The starting design is an antibody Fv modelled against RlpA, a bacterial endolytic peptidoglycan transglycosylase. Its heavy chain lies along a positively charged stretch of the target, and its light chain rests aromatic rings on neighbouring loops. All structures here are computed, and every verdict on binding comes from a predicted score for the interface, not a measurement.

Starting design: VH: QITLKESGPTLVKPTQTLTLTCTFSGFPLDDPLLDVSWIRQPPGKALEWLASIDALDAKDYNPSLKSRLTVTKDTSKNQVVLTMTNMDPVDTATYYCARVDGIIIDYWGQGTLVTVSS VL: DIQMTQSPSSLSTSVGDRVTITCRASQDIHNFLAWYQQKPGKAPKLLIYDATKLQSGVASRFSGSGSGTDFTFTISSLQPEDVATYFCQQSYSTHYTFGQGTKLEIK

Target: MVAAGGTAAIAKTEKGRASWYAMTSRTASGERANPNAMTAAHRRLKFGTRVKVTNKRNGRSVVVCINDRGPFVRGRIIDVTRAAAKELGFIRAGSVMVDVDVVGRETDGCA

Folding the sequences together gives this model.
Amino acid sequence: MVAAGGTAAIAKTEKGRASWYAMTSRTASGERANPNAMTAAHRRLKFGTRVKVTNKRNGRSVVVCINDRGPFVRGRIIDVTRAAAKELGFIRAGSVMVDVDVVGRETDGCA
Amino acid sequence: QITLKESGPTLVKPTQTLTLTCTFSGFPLDDPLLDVSWIRQPPGKALEWLASIDALDAKDYNPSLKSRLTVTKDTSKNQVVLTMTNMDPVDTATYYCARVDGIIIDYWGQGTLVTVSS
Amino acid sequence: DIQMTQSPSSLSTSVGDRVTITCRASQDIHNFLAWYQQKPGKAPKLLIYDATKLQSGVASRFSGSGSGTDFTFTISSLQPEDVATYFCQQSYSTHYTFGQGTKLEIK
Repeated sequence: MVAAGGTAAIAKTEKGRASWYAMTSRTASGERANPNAMTAAHRRLKFGTRVKVTNKRNGRSVVVCINDRGPFVRGRIIDVTRAAAKELGFIRAGSVMVDVDVVGRETDGCA
Repeated sequence: QITLKESGPTLVKPTQTLTLTCTFSGFPLDDPLLDVSWIRQPPGKALEWLASIDALDAKDYNPSLKSRLTVTKDTSKNQVVLTMTNMDPVDTATYYCARVDGIIIDYWGQGTLVTVSS
Repeated sequence: DIQMTQSPSSLSTSVGDRVTITCRASQDIHNFLAWYQQKPGKAPKLLIYDATKLQSGVASRFSGSGSGTDFTFTISSLQPEDVATYFCQQSYSTHYTFGQGTKLEIK
């Protein structure tokens, strides 16, 4: 299968656990945290990076924008907002195994 | 063996535009975690990050210098180009290009000294 | 932006001595801190990343500690080849900033 018209090579999938949070304090990027926005924290991805997060349990996916640093717990690769966790269907579980695929990056931040 | 090398003029007059080219080898710029960054060091002073460009063509600029900087890439040549306008003697520095993996600067070019004087 | 302040600005000590250099960030940067060694006329060399992790190929006498705003770099037993300037760098924000450096010399 050949991907149509890509500018970058095949995206690198990161696998691990996601959790969620609902804080309203300032994020590492300087943006105010908004639990209703489709955003996330990641340890290494640059701010403004957009990732597709796929819940491996149920196959649901969302696109979130990285605007914060973390998580700082071994085995977790991404912390999403409550809104994103709701769409992914893991609010009650608290954490879930996910695939994370980079799909783009906006240098103007997430807003 | 990952290498980066800076090339361009070593002497620039005040108000002129500096254009520097980073030619890299040993890695393709095709991983979303990788970028090529420009960092300068005035003689005897701290390093200062200038700009970055990644595999997705996303560009970041030092806010204090953003109006003077442009970074571009030519993936067919494994090159990244920095343009800095309106050069001033305070911009005299060694200019480095470097590879960044995620947020870790792991390989640096040898650097090129650019002197700005009349 | 995030300011990085190093102490001391210079240090002169003897081979075999323990060397300690500190770095303070103007805000909480968690563990997103790197240490570099730069010899005269050379590009910086990464020694420590994520505040405490030793880069591959770096001698074990180098170490780092700290989190938040206060960080320490240590050389457990100074060797002649360790004469250089050492500096920290925060990678917490996209706008990387560097400490002003500590020049290390041997008496």

Numbering runs sequentially along each chain. Heavy-chain D31 and D35 form salt bridges with target K12 and K46 respectively, while heavy-chain D54 and D60 both pair with target R105. Heavy-chain L33 and I103 lean on target R44. Light-chain H30, F32 and Y92 cover the patch around target R69 and F72.

Trial 1 makes two light-chain swaps, S to G at position 93 and T to W at position 94, and the result is predicted to bind more tightly. Both old residues only graze target F47. Glycine adds little contact, but the broad tryptophan ring lies against target S29, F47 and G109. Heavy-chain G102 also gains a backbone hydrogen bond to target K46. The added packing plausibly helps, though neither swap is tested alone. This design becomes the parent sequence, on which further swaps are made.

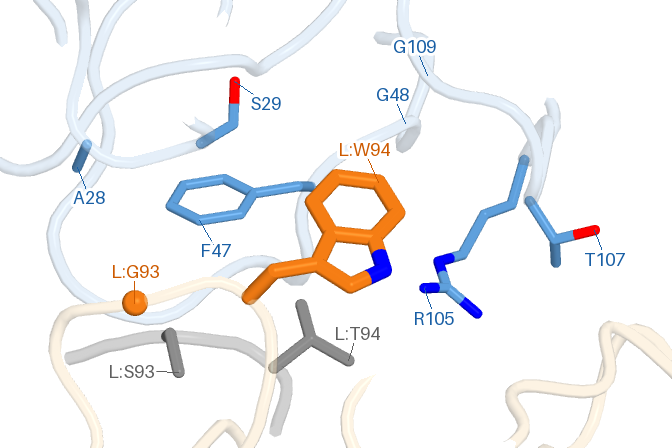
Light-chain S to G at position 93 and T to W at position 94 near target S29, F47 and G109, with old side chains gray, new ones orange and target residues blue. These views use one predicted model apiece and draw its polar contacts as dashes; only those that persist from model to model count as bonds in the text.

Trial 2, light-chain Y to L at position 92, is expected to reduce affinity. Leucine still meets target A28 and R69, but may cover the arginine less well than a flat ring does. The hydrogen bond from heavy-chain G102 to target K46 also disappears. The tyrosine stays.

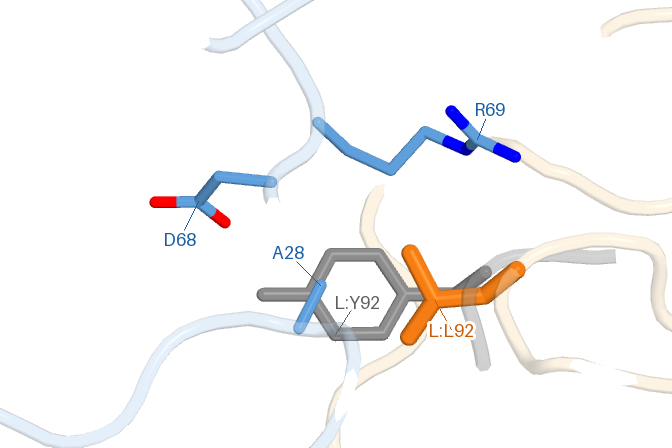
Light-chain Y to L at position 92, beside target A28, D68 and R69.

In trial 3, heavy-chain G to E at position 102 is inferior by the score. An acid might seem suited to this basic surface, yet the glutamate rests on target R44 without forming a salt bridge. The backbone bond to target K46 goes, and heavy-chain L33 loses its packing on target R44 and L45. Glycine, which probably lets the loop sit close, is kept.

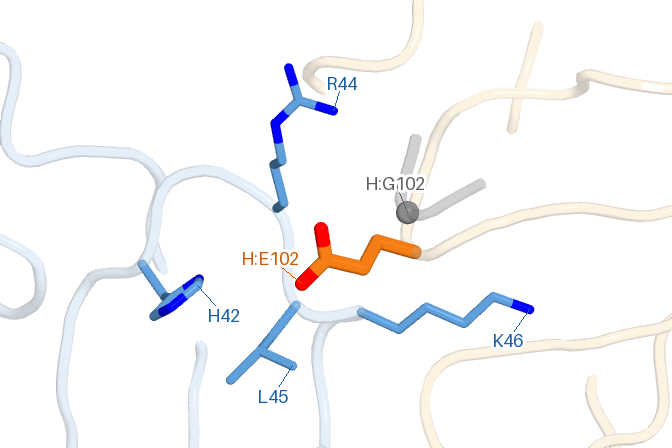
Heavy-chain G to E at position 102, with target R44, L45 and K46.

Trial 4 swaps heavy-chain A to Q at position 58 and is predicted to bind more weakly. Either residue lies against target R105, so the longer polar side chain finds no new partner. The contacts do not explain the loss, and alanine remains.

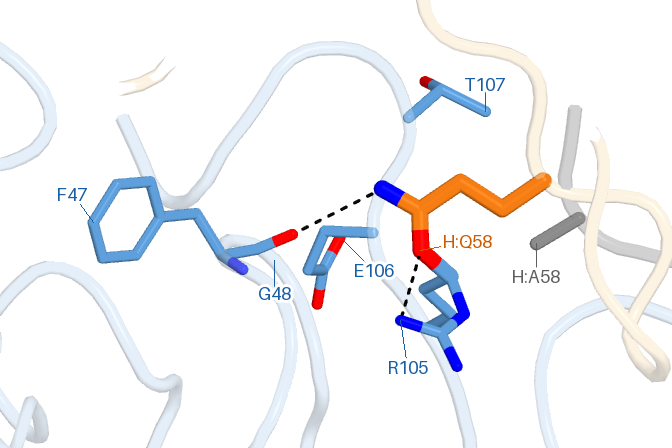
Heavy-chain A to Q at position 58, near target R105, E106 and T107.

Trial 5 combines heavy-chain L to I at position 33 with D to R at position 35, and is predicted to bind far worse. In the parent sequence, the leucine fits against target R44 and L45 and the aspartate pairs with target K46. The variant cannot be placed reliably on the target, so its contacts are unknown. Repulsion between arginine and this basic patch is a reasonable suspect, but isoleucine's different branching may matter too. Both swaps are dropped.

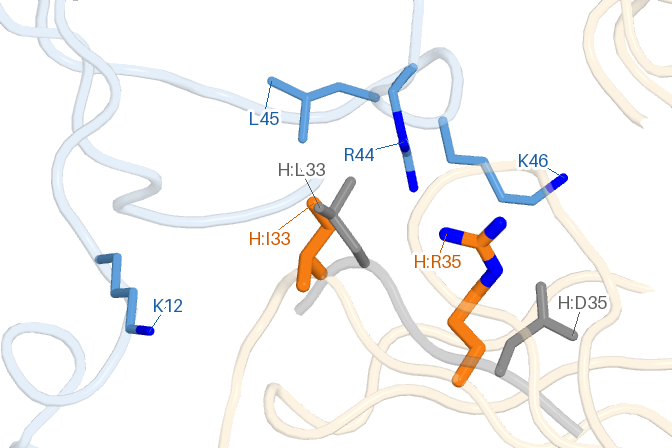
Heavy-chain L to I at position 33 and D to R at position 35, with target K12, R44, L45 and K46.

Trial 6, light-chain H to L at position 30, is expected to hurt. Leucine keeps the contact with target F72, though perhaps less snugly than ring against ring. Farther away, heavy-chain L33 slips off target R44 and heavy-chain G102 loses its bond to target K46. Histidine is retained.

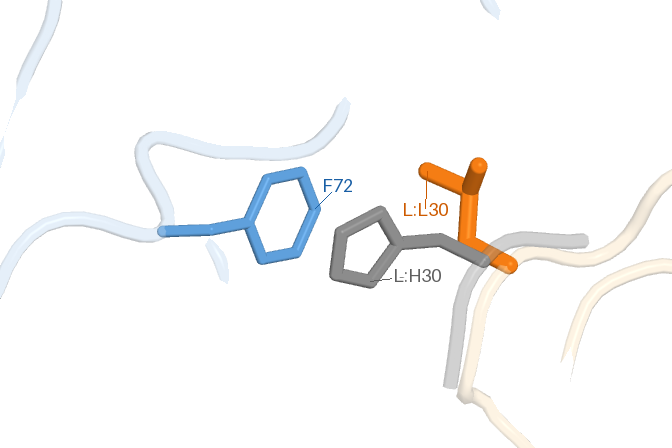
Light-chain H to L at position 30, beside target F72.

Trial 7 makes light-chain swaps F to L at position 32 and Y to L at position 92, and the pair is inferior by the score. Position 32 still touches target R69 and F72 but no longer reaches target R43, while position 92 keeps its partners. Smaller side chains probably cover these arginines less fully. Since the swap at 92 is unfavorable alone, the effect of the one at 32 is unclear. Neither is kept.

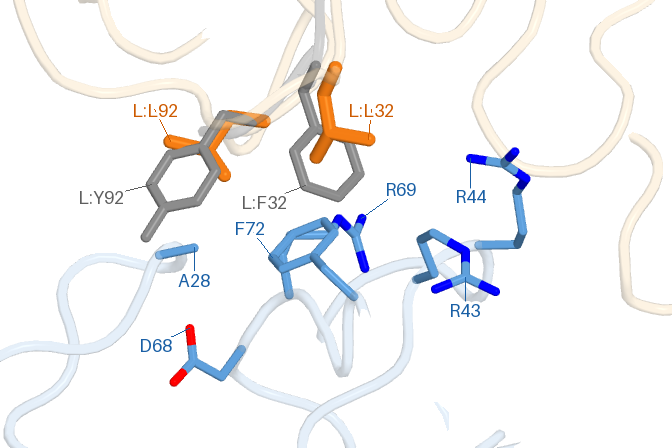
Light-chain F to L at position 32 and Y to L at position 92, with target A28, R43, R69 and F72.

With heavy-chain D to T at position 54, trial 8 is predicted to bind more weakly. Aspartate forms a salt bridge with target R105, whereas neutral threonine hardly reaches it. A new bridge between heavy-chain K66 and target D108 apparently cannot offset this and the loss of the heavy-chain G102 hydrogen bond. The aspartate stays.

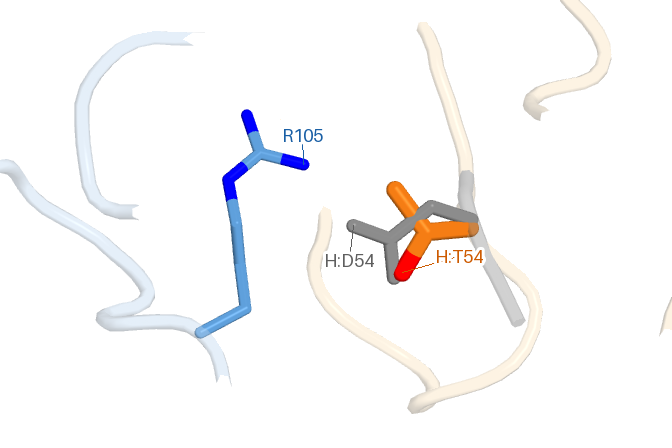
Heavy-chain D to T at position 54 beside target R105, with the old binder laid onto the new pose.

Trial 9, heavy-chain I to T at position 103, is expected to enhance affinity. Both residues sit against target R44, but a smaller, polar side chain may suit that charged neighbour better. Target K46 gains a backbone hydrogen bond with heavy-chain L33 and packing from heavy-chain D54. Light-chain K53 also no longer sits near the like charge of target R44. These shifts suggest a better-seated interface, and the swap joins the parent sequence.

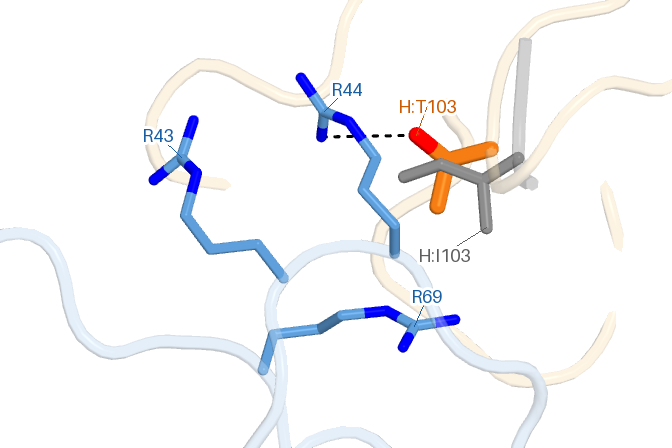
Heavy-chain I to T at position 103, with target R43, R44 and R69.

In trial 10, heavy-chain D to S at position 35 leaves predicted binding about the same. Serine gives up the salt bridge to target K46 and only brushes it. That bridge seems dispensable here, perhaps because other heavy-chain contacts hold the lysine. The parent sequence is unchanged.

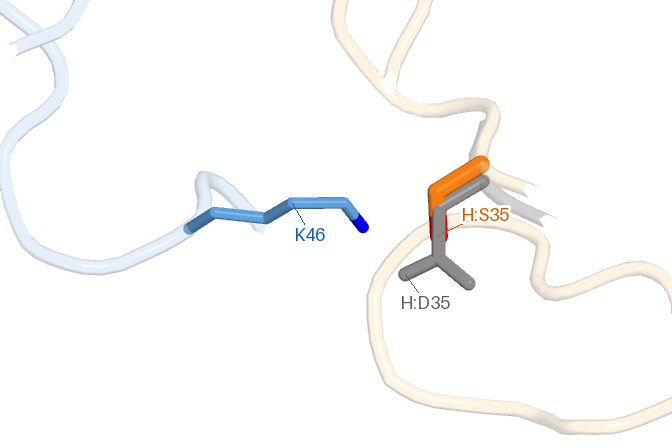
Heavy-chain D to S at position 35, beside target K46.

Trial 11 pairs heavy-chain V to I at position 100 with light-chain G to N at position 93, and is predicted to bind much more weakly. Isoleucine loses valine's faint contact with target K46, while asparagine presses on target F47, which glycine only skims. Target K46 trades its backbone bonds with heavy-chain L33 and G102 for contacts with heavy-chain D60 and light-chain W94. Added bulk at either site could drive this rearrangement, and both swaps are discarded.

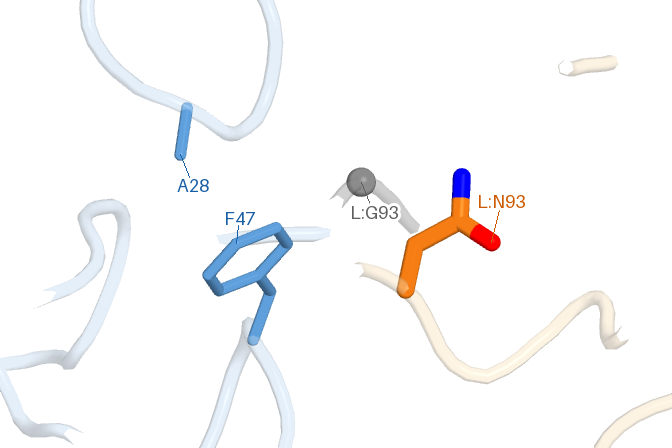
Light-chain G to N at position 93, near target A28 and F47.

Trial 12, heavy-chain K to S at position 59, is roughly level by the score. This position's backbone hydrogen bond to target T107 fades, as does the one from heavy-chain L33 to target K46, suggesting that neither is essential. Lysine remains.

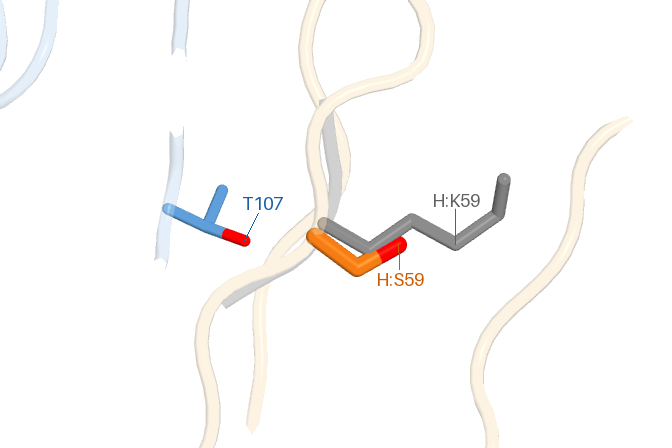
Heavy-chain K to S at position 59, beside target T107.

Trial 13 makes heavy-chain swaps D to E at position 30 and A to E at position 58, which together are expected to hurt greatly. Position 30 loses its slight touch on target I10. The glutamate at 58 reaches target R105 and T107 but forms no salt bridge, and the backbone bonds to target K46 vanish. Limited room at 58 would also fit the glutamine result, though the two swaps cannot be separated. Neither carries forward.

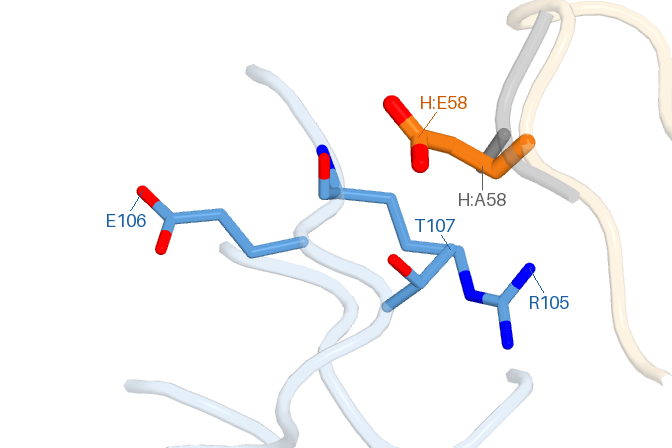
Heavy-chain A to E at position 58, with target R105, E106 and T107.

In trial 14, light-chain H to M at position 30 is far inferior by the score. Methionine still meets target F72, but target K46 loses its backbone bonds with heavy-chain L33 and G102 and its packing with heavy-chain D54. As with leucine, a hydrophobic replacement falls short, hinting that histidine's ring or polarity helps set the pose. Histidine stays.

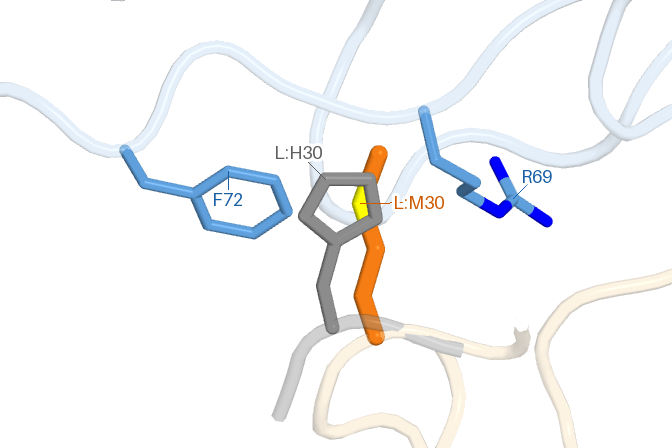
Light-chain H to M at position 30, near target R69 and F72.

Trial 15, light-chain G to W at position 93, is expected to reduce affinity sharply. Tryptophan lies against target S29 and F47, making more contact than glycine, yet target K46 switches partners just as it does in the asparagine variant. Bulk here probably pushes the interface out of register. Glycine is kept.

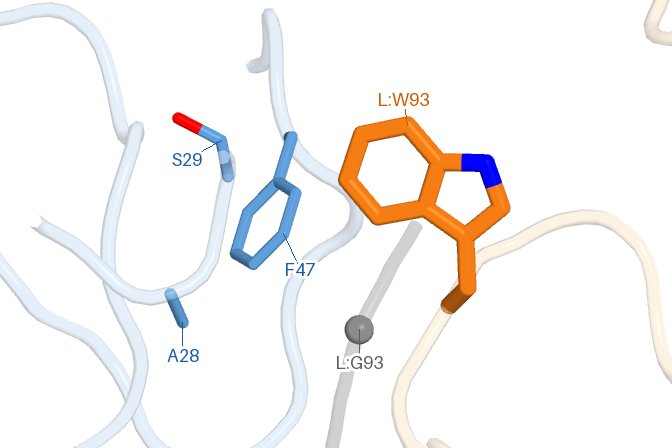
Light-chain G to W at position 93, with target A28, S29 and F47.

The best design is the one from trial 9, carrying light-chain G93 and W94 and heavy-chain T103. It is predicted to bind far better than the starting design, with moderate confidence in the modelled interface.

Final design: VH: QITLKESGPTLVKPTQTLTLTCTFSGFPLDDPLLDVSWIRQPPGKALEWLASIDALDAKDYNPSLKSRLTVTKDTSKNQVVLTMTNMDPVDTATYYCARVDGTIIDYWGQGTLVTVSS VL: DIQMTQSPSSLSTSVGDRVTITCRASQDIHNFLAWYQQKPGKAPKLLIYDATKLQSGVASRFSGSGSGTDFTFTISSLQPEDVATYFCQQSYGWHYTFGQGTKLEIK

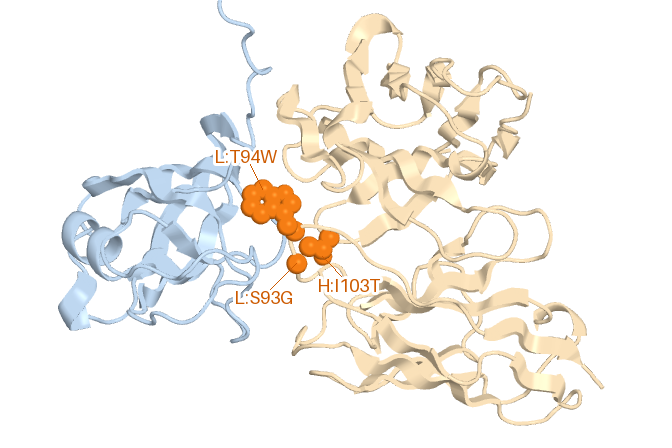
The final complex, with the target pale blue, the binder pale orange and side chains that differ from the start as orange spheres.

Against this target, the predictions favor acidic side chains where they form salt bridges, especially heavy-chain D54 facing target R105, although heavy-chain position 35 tolerates serine. Around target R44 and K46, they favor keeping heavy-chain L33 and G102, with small, polar threonine at 103. On the light chain, they favor rings at 30, 32 and 92 over target R69 and F72, and glycine at 93 beside a tryptophan at 94 that covers target F47. They argue against aliphatic replacements for those rings, against bulk at light-chain 93 or heavy-chain 58 and 102, and, less certainly, against positive charge facing target K46. Added contacts are not expected to pay if they cost the backbone bond between heavy-chain G102 and target K46.